The target is a cold shock domain-containing protein from Bradyrhizobium.

Target sequence: MPKGMVKLFKEDKGFGFIKPDTGGEDIFFHVTSLLPGVTPRPGDRVTFELGVDRRTGRSRADKVMMG

Starting nanobody, numbered sequentially along the chain: EVQLVESGGGLVQPGGSLRLSCAASGFTDFYDYIYWVRQAPGKGLEWVATINSDGDTAYYVDSVKGRFTISRDNAKKSLYLQMNSLRAEDTAVYYCARLLLYYDSSGYYIGFDYYRGQGTLVTVSS

This is the structural model for those sequences.
């Protein structure tokens, strides 16, 4: 499963970005993609499923979990 | 031109219910991440609820969990907020808002904006 580090989480705006371990583009996540109990902070290690944002065609992170 | 138009606000007693609607126009597809946000008198914008692009997963601020339900109908390009058990602190102008994300040429995130409508006033008072 893809891994990365949380770059930012704008809790009051309901979204964030992950810097993937494989490099490349920042990966968007929406707060609805966090698994229950996950509260990411900048620098946290996360594992996620790689998806695609249907409107933009860009990568997005789904089922985001700590570790 | 993309437009968001909120409706369904009004005056309601504590404990009452309202259903807000947001009509979107000017979209080719309606798969944006959309939010309900609110602004109480003299306060900043508070994020209330959001829903994923498919409409199957929703997230709420703690103060409205169990009372509010967000939903969407992508075919009608519409967003809804069912508000039950309303309280005086729910008094605010309610907006639907889309998230706009900006990236540099290398694909790194560099900023965001909200695009929102004119809002609909909800007043909860005896």
């Amino acid at each position: 499963m893809p891994k990365g580090m949380v770059k930012l989480f704008k809790e009051d705006k309901g979204f964030g970005f992950i810097k993937p371990d494989t490099g490349g583009e920042d990966i968007f996540f929406h707060v609805t993609s966090l698994l229950p109990g996950v509260t990411p902070r900048p620098g946290d290690r996360v594992t996620f499923e790689l998806g695609v944002d249907r409107r933009t065609g860009r990568s997005r992170a789904d089922k985001v979990m700590m570790g | 031109e993309v437009q968001l138009v909120e409706s369904g606000g009004g005056l309601v007693q504590p404990g009452g219910s309202l259903r807000l609607s947001c009509a979107a126009s000017g979209f080719t597809d309606f798969y944006d991440y959309i939010y309900w946000v609110r602004q109480a008198p003299g306060k900043g914008l508070e994020w209330v609820a959001t829903i994923n692009s498919d409409g199957d997963t929703a997230y709420y601020v703690d103060s409205v969990k169990g009372r509010f339900t967000i939903s969407r109908d992508n075919a009608k390009k519409s967003l809804y907020l069912q508000m039950n058990s309303l309280r005086a602190e729910d008094t605010a102008v309610y907006y639907c808002a889309r998230l706009l994300l900006y990236y540099d040429s290398s694909g790194y995130y560099i900023g965001f904006d909200y695009y929102r409508g004119q809002g609909t006033l909800v007043t909860v008072s005896s």

All structures and effects on binding described here were computed by a model rather than measured.

## Round 1: position 109

The first mutation was Y to K at position 109 in CDR3. The tyrosine lay against target L8, K10, F15 and F17, with a backbone hydrogen bond to D26. Predicted binding was sharply reduced, and the model could not place the variant reliably. A flexible, charged lysine probably made a poor cover for this largely hydrophobic patch, so Y109 stayed.

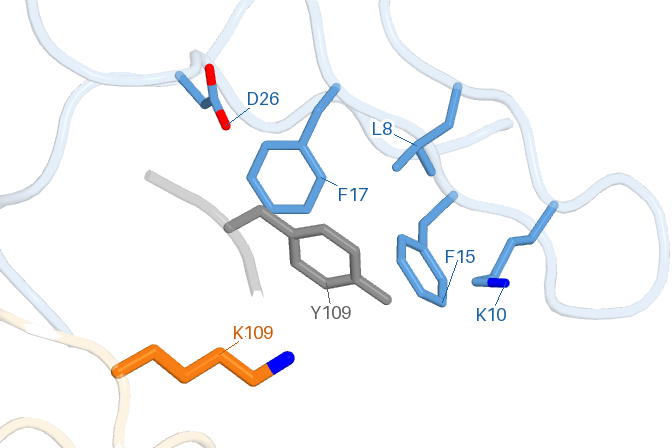
Y to K at position 109, overlaid on the earlier pose, with the old side chain gray, the new one orange and target L8, K10, F15, F17 and D26 blue. Throughout, dashed lines are the polar contacts of just the one model drawn; the text follows the consensus of the predictions, so the two can differ.

## Round 2: position 57

In CDR2, T to S at position 57 trimmed a residue resting on target T32. The variant was a better predicted binder and became the best design so far. Serine touched the same residue, so the contacts did not explain the gain.

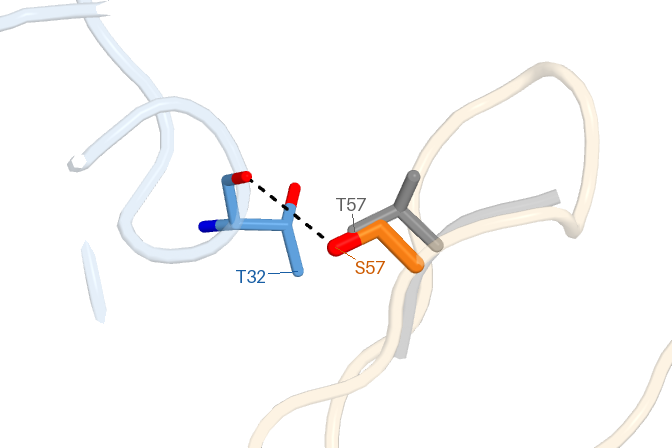
T to S at position 57 beside target T32.

## Round 3: positions 57 and 99

S to T at position 57, beside target T32, was paired with L to F at position 99 in CDR3. The leucine contacted target F15 and F28, and its backbone bonded to R55. The pair was predicted to bind far worse, gave no dependable complex and was dropped. Since threonine merely restored the starting residue, suspicion fell on phenylalanine, perhaps too bulky here.

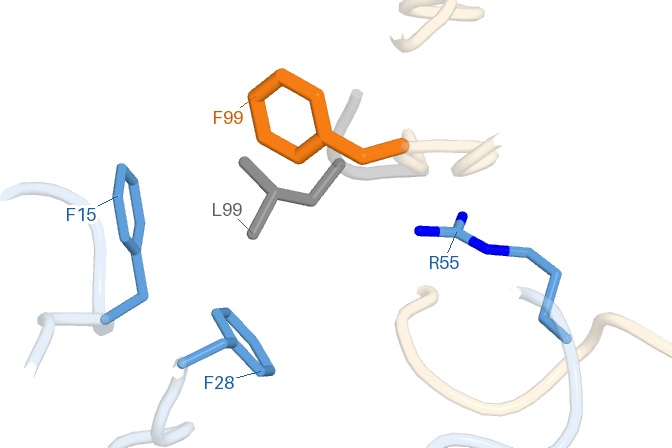
L to F at position 99, overlaid on the earlier pose near target F15, F28 and R55.

## Round 4: position 31

Y to D at position 31 replaced a CDR1 ring that leaned on target R54 and hydrogen-bonded to it. By the model, this variant was much less likely to bind, and it was set aside. Its placement was uncertain. In this background, an opposite charge apparently could not make up for the tyrosine's contact with the arginine.

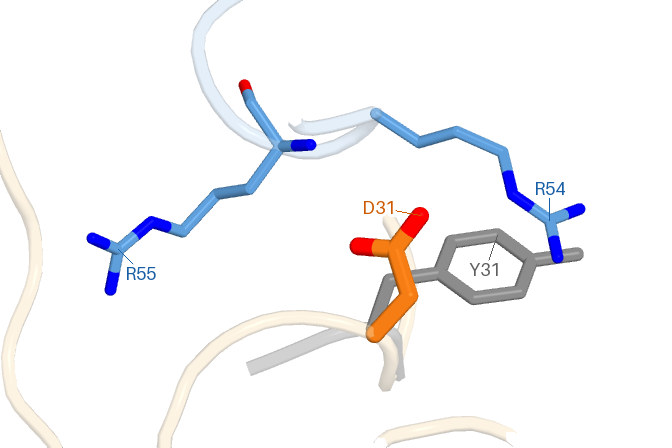
Y to D at position 31, overlaid on the earlier pose near target R54 and R55.

## Round 5: positions 98 and 106

Two CDR3 mutations came together: R to Q at position 98, close to the like-charged target R55, and S to Y at position 106, which grazed target E25. They were predicted to weaken binding greatly and were not kept. With no trustworthy structure, neither could be singled out.

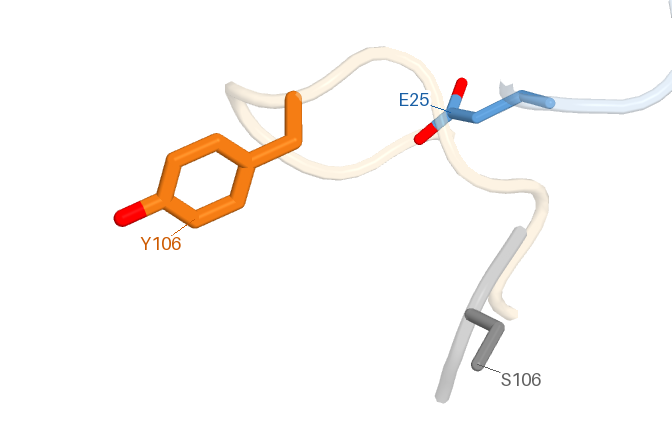
S to Y at position 106, overlaid on the earlier pose near target E25.

## Round 6: positions 31 and 114

Y to D at position 31 returned, now with Y to L at position 114 in CDR3. The first tyrosine engaged target R54, while the second only brushed target K13. Predicted binding improved, and both mutations were carried forward.

Binder D31 formed a salt bridge with target R54, and binder L114 made no lasting contact. Given round 4, the leucine made the difference in the presence of aspartate, possibly by altering how CDR3 sat.

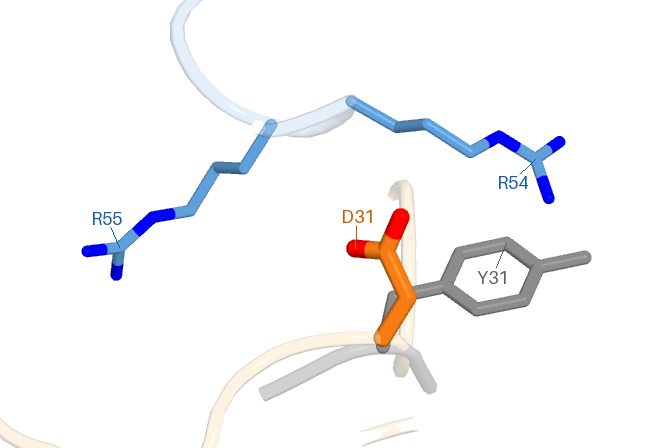
Y to D at position 31 with target R54 and R55.

## Round 7: position 53

S to Y at position 53 enlarged a CDR2 residue that had no regular contact with the target. This variant was predicted to bind better and became the best design so far. The ring reached target R54, and a flat aromatic surface against arginine plausibly helped at this stage.

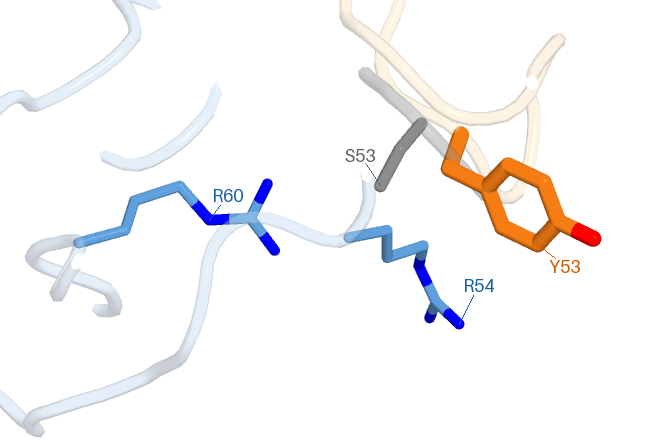
S to Y at position 53 with target R54 and R60.

## Round 8: position 33

Next came Y to H at position 33 in CDR1, where tyrosine touched target F28, H30 and R60 and hydrogen-bonded to target S33. Predicted binding was essentially unchanged, so tyrosine stayed. Histidine contacted target F28 and R55 and hydrogen-bonded to target D53, while binder L99 lost target F28. Gains and losses may have cancelled.

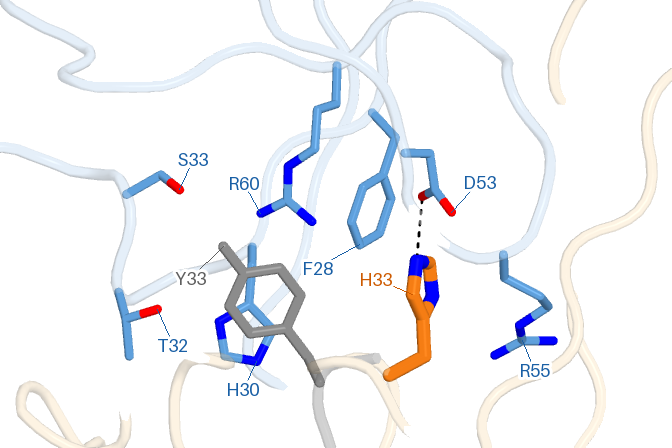
Y to H at position 33 among target F28, H30, S33, D53, R55 and R60.

## Round 9: position 32

D to E at position 32 lengthened a CDR1 acid that formed a salt bridge with target R55 but also sat near the negative target D53. The variant was about as likely to bind, by the model, and was not adopted. Glutamate paired with target R60 instead, apparently an even trade of one arginine for another.

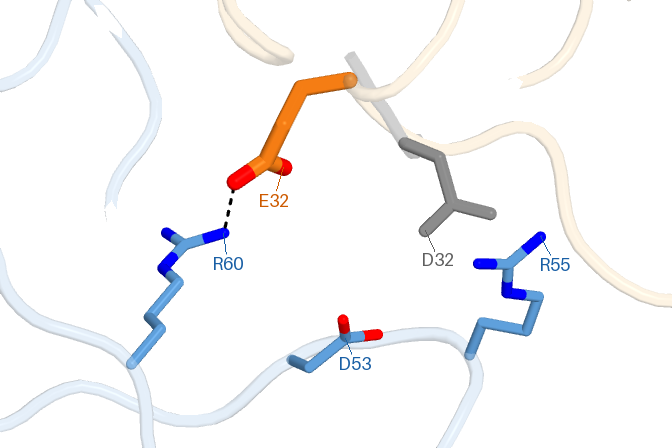
D to E at position 32 with target D53, R55 and R60.

## Round 10: positions 101 and 112

In CDR3, L to N at position 101 accompanied F to Y at position 112. The leucine lay on target F17 and F28, and the phenylalanine on target K10, K13 and F15. The result was a much poorer predicted binder and was discarded. Both new residues kept those partners. Burying polar groups against the aromatic face may have been costly, though each mutation's share was unknown.

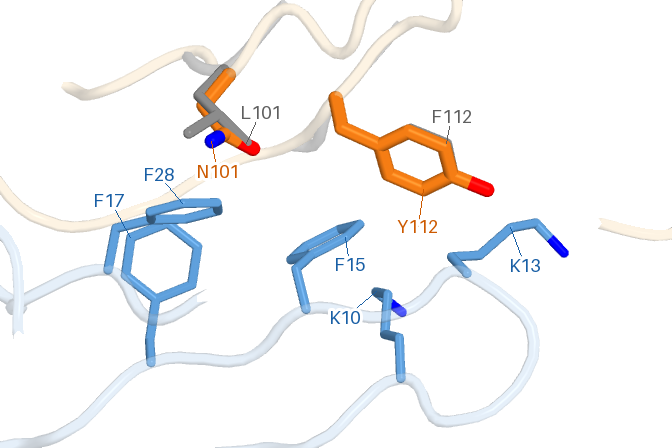
F to Y at position 112 and L to N at position 101 with target K10, K13, F15, F17 and F28.

## Round 11: positions 33 and 110

This round combined Y to Q at position 33 with I to S at position 110 in CDR3. The tyrosine contacted target F28, H30, S33 and R60, whereas the isoleucine had no stable partner. Together they were predicted to strengthen binding, giving a new best design so far.

Binder Q33 touched target F28, hydrogen-bonded to target D53 and made a backbone hydrogen bond with target R55. Binder S110 remained without a partner. Elsewhere, binder D32, Y59 and Y109 picked up target H30, G14 and K10, respectively. A slimmer polar residue may have let CDR1 settle closer, but the serine could also have contributed.

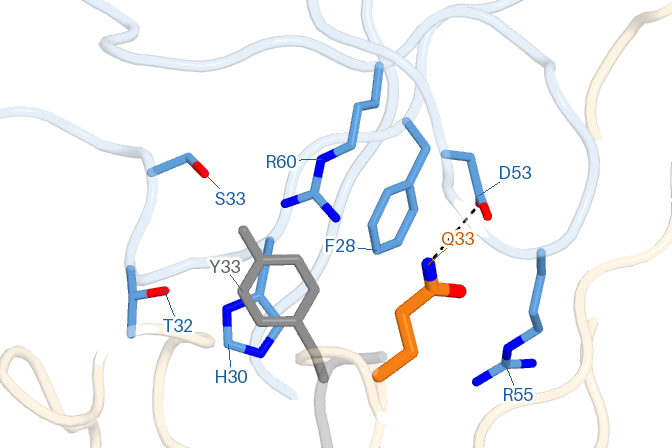
Y to Q at position 33 among target F28, H30, S33, D53, R55 and R60.

## Round 12: positions 29 and 99

D to Q at position 29 in CDR1 was tried with L to V at position 99. The aspartate had a salt bridge to target R55, and the leucine spanned target F15 and F28. Predicted binding fell steeply, and neither was retained. Glutamine touched target R54 with no salt bridge, and valine no longer reached target F28. Either the missing charge or the shorter side chain could have been responsible.

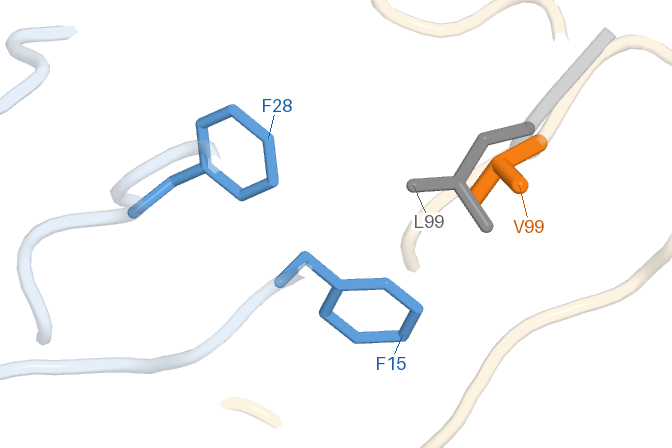
L to V at position 99 with target F15 and F28.

## Round 13: positions 33 and 109

The mutations were Q to R at position 33, next to target F28, D53 and R55, and Y to L at position 109, which covered target L8, K10, F15, F17 and D26. The variant was predicted to bind worse and was dropped. Arginine formed a salt bridge with target D53 but approached the positive R55. Leucine kept only target F17 and the backbone bond to D26. Repulsion and reduced coverage were both plausible costs.

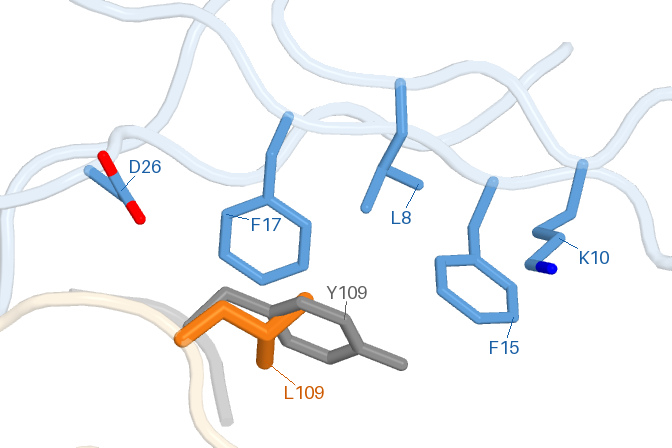
Y to L at position 109 with target L8, K10, F15, F17 and D26.

## Round 14: positions 32 and 35

CDR1 received D to T at position 32 and Y to R at position 35. The aspartate now contacted target H30 and paired with R60, while the tyrosine skimmed target K13, G14, F15 and H30. By the model, this variant was far less likely to bind, and it went no further. No convincing complex emerged, leaving the removed acid and the added positive charge as unconfirmed explanations.

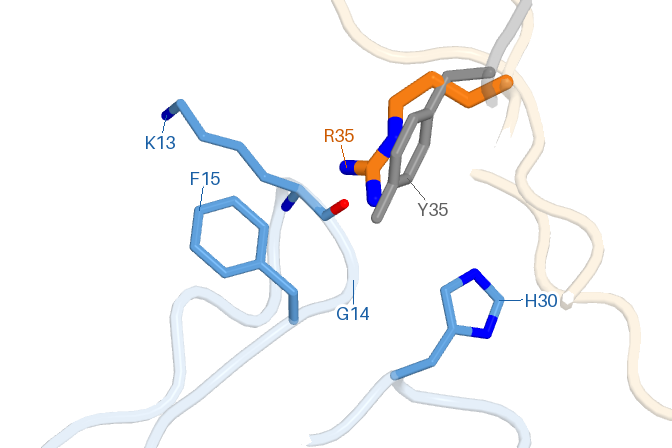
Y to R at position 35, overlaid on the earlier pose near target K13, G14, F15 and H30.

## Round 15: position 32

D to I at position 32 alone replaced the acid that held target H30 and R60. Predicted binding was reduced, so aspartate stayed. Isoleucine still touched both residues but could not form a salt bridge, and binder D31 switched its own bridge from target R55 to R60. Alongside the tolerated glutamate, this suggested that negative charge mattered here.

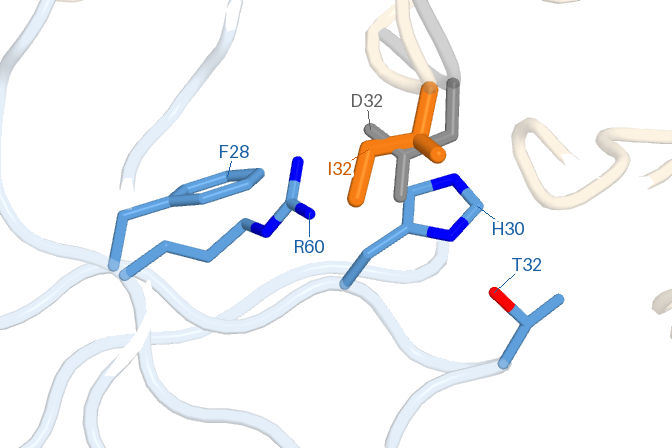
D to I at position 32 with target F28, H30, T32 and R60.

## Round 16: positions 35 and 57

Y to H at position 35, in light contact with target K13, G14, F15 and H30, came with S to Y at position 57, against target T32. This was a poorer predicted binder and was not kept. Histidine settled on target G14, and the new tyrosine stayed on target T32. Binder W47 and L99 lost target F15 and F28, respectively, hinting that the pair shifted the nanobody on the aromatic face.

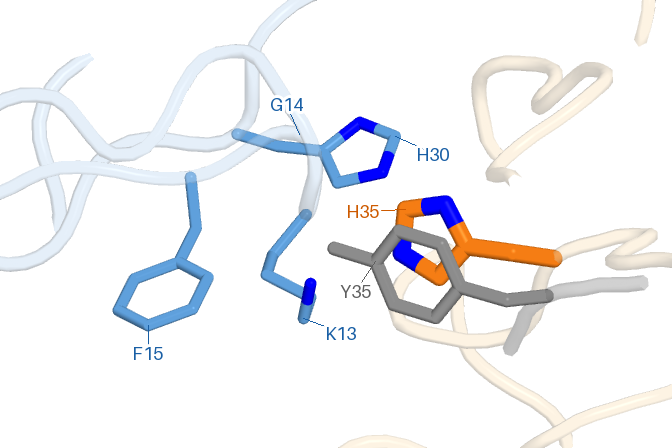
Y to H at position 35 with target K13, G14, F15 and H30.

## Round 17: position 108

Y to H at position 108 changed a CDR3 ring lying against target D26. Predicted binding stayed about level, and tyrosine was retained. Histidine preserved that contact, although binder Y109 stopped resting on target D26. The smaller ring seemed sufficient.

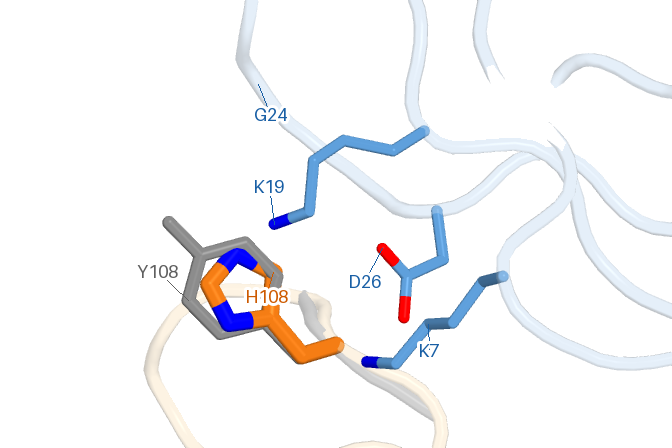
Y to H at position 108 with target K7, K19, G24 and D26.

## Round 18: position 53

Y to S at position 53 reversed round 7, removing a ring that by now scarcely reached target R54. The variant was predicted to bind about equally well, and the best design so far kept tyrosine. Serine made no persistent contact. The ring's earlier benefit had apparently faded after the mutations of round 11.

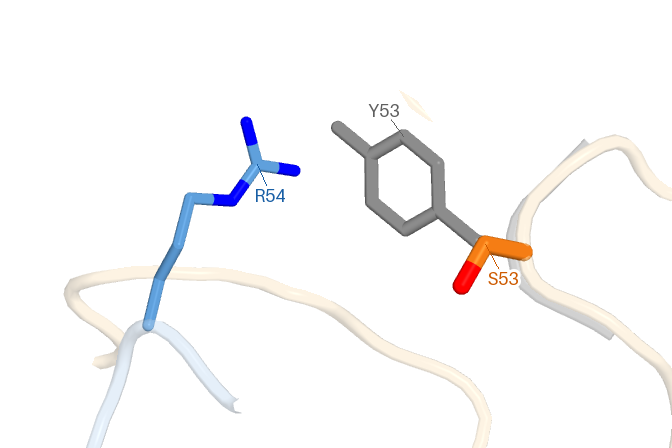
Y to S at position 53 near target R54.

## Round 19: positions 52 and 108

N to Y at position 52 in CDR2 was combined with Y to L at position 108. The old residues touched target T32 and D26, respectively. The pair was predicted to weaken binding severely and was rejected.

Leucine kept target D26, but the new tyrosine only grazed target T32, S33 and R60. Binder D31 lost its salt bridge to target R55, and binder D32 its backbone bond to target H30. Extra bulk at position 52 may have disturbed CDR1, though neither mutation was tested alone.

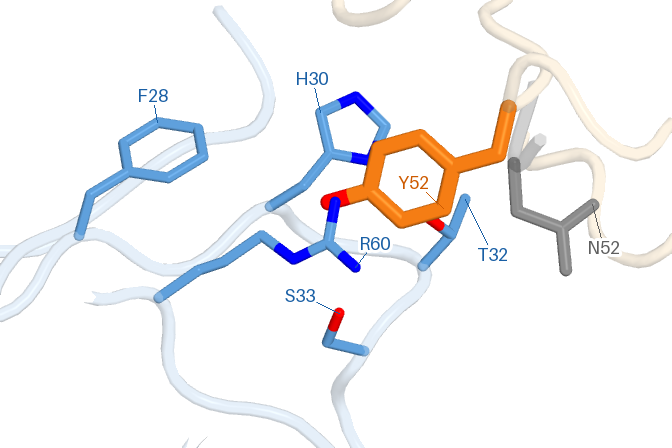
N to Y at position 52 with target F28, H30, T32, S33 and R60.

## The best design and what the target favors

The best design overall came from round 11 and was a far better predicted binder than the start. It carried Y to D at position 31, Y to Q at 33, S to Y at 53, T to S at 57, I to S at 110 and Y to L at 114.

Final sequence: EVQLVESGGGLVQPGGSLRLSCAASGFTDFDDQIYWVRQAPGKGLEWVATINYDGDSAYYVDSVKGRFTISRDNAKKSLYLQMNSLRAEDTAVYYCARLLLYYDSSGYYSGFDLYRGQGTLVTVSS

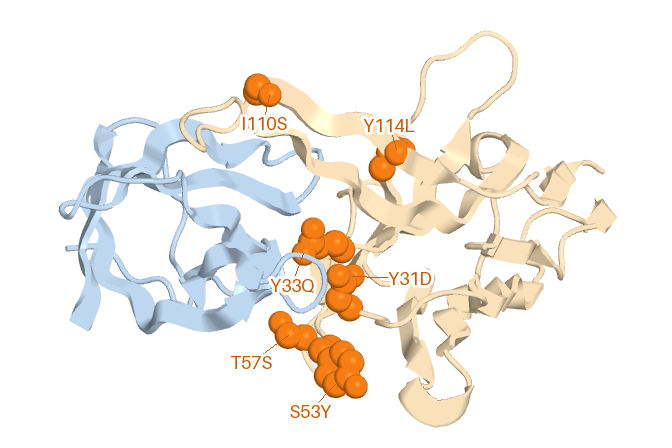
The final complex, with the target pale blue, the binder pale orange and side chains that differ from the start as orange spheres.

The predictions favored a hydrophobic CDR3 over target F15, F17 and F28, with leucines at binder positions 99 and 101 and aromatic rings at 103, 109 and 112. Backbone bonds from binder G107 and Y109 held target D26. In CDR1, they favored acids at 29, 31 and 32 facing target R55 and R60, and a neutral glutamine at 33 bonding to target D53. Context mattered: binder D31 was favored only alongside L114, and Q33 arrived together with S110. Beside target T32, the preferred binder residues were the small, polar N52 and S57.

Designs were predicted to bind worse when they lost the acid at 32 or the ring at 109. Evidence from paired mutations also argued against resizing binder L99, adding polar groups over the aromatic face, replacing binder Y35, or putting bulky rings at 52 or 57.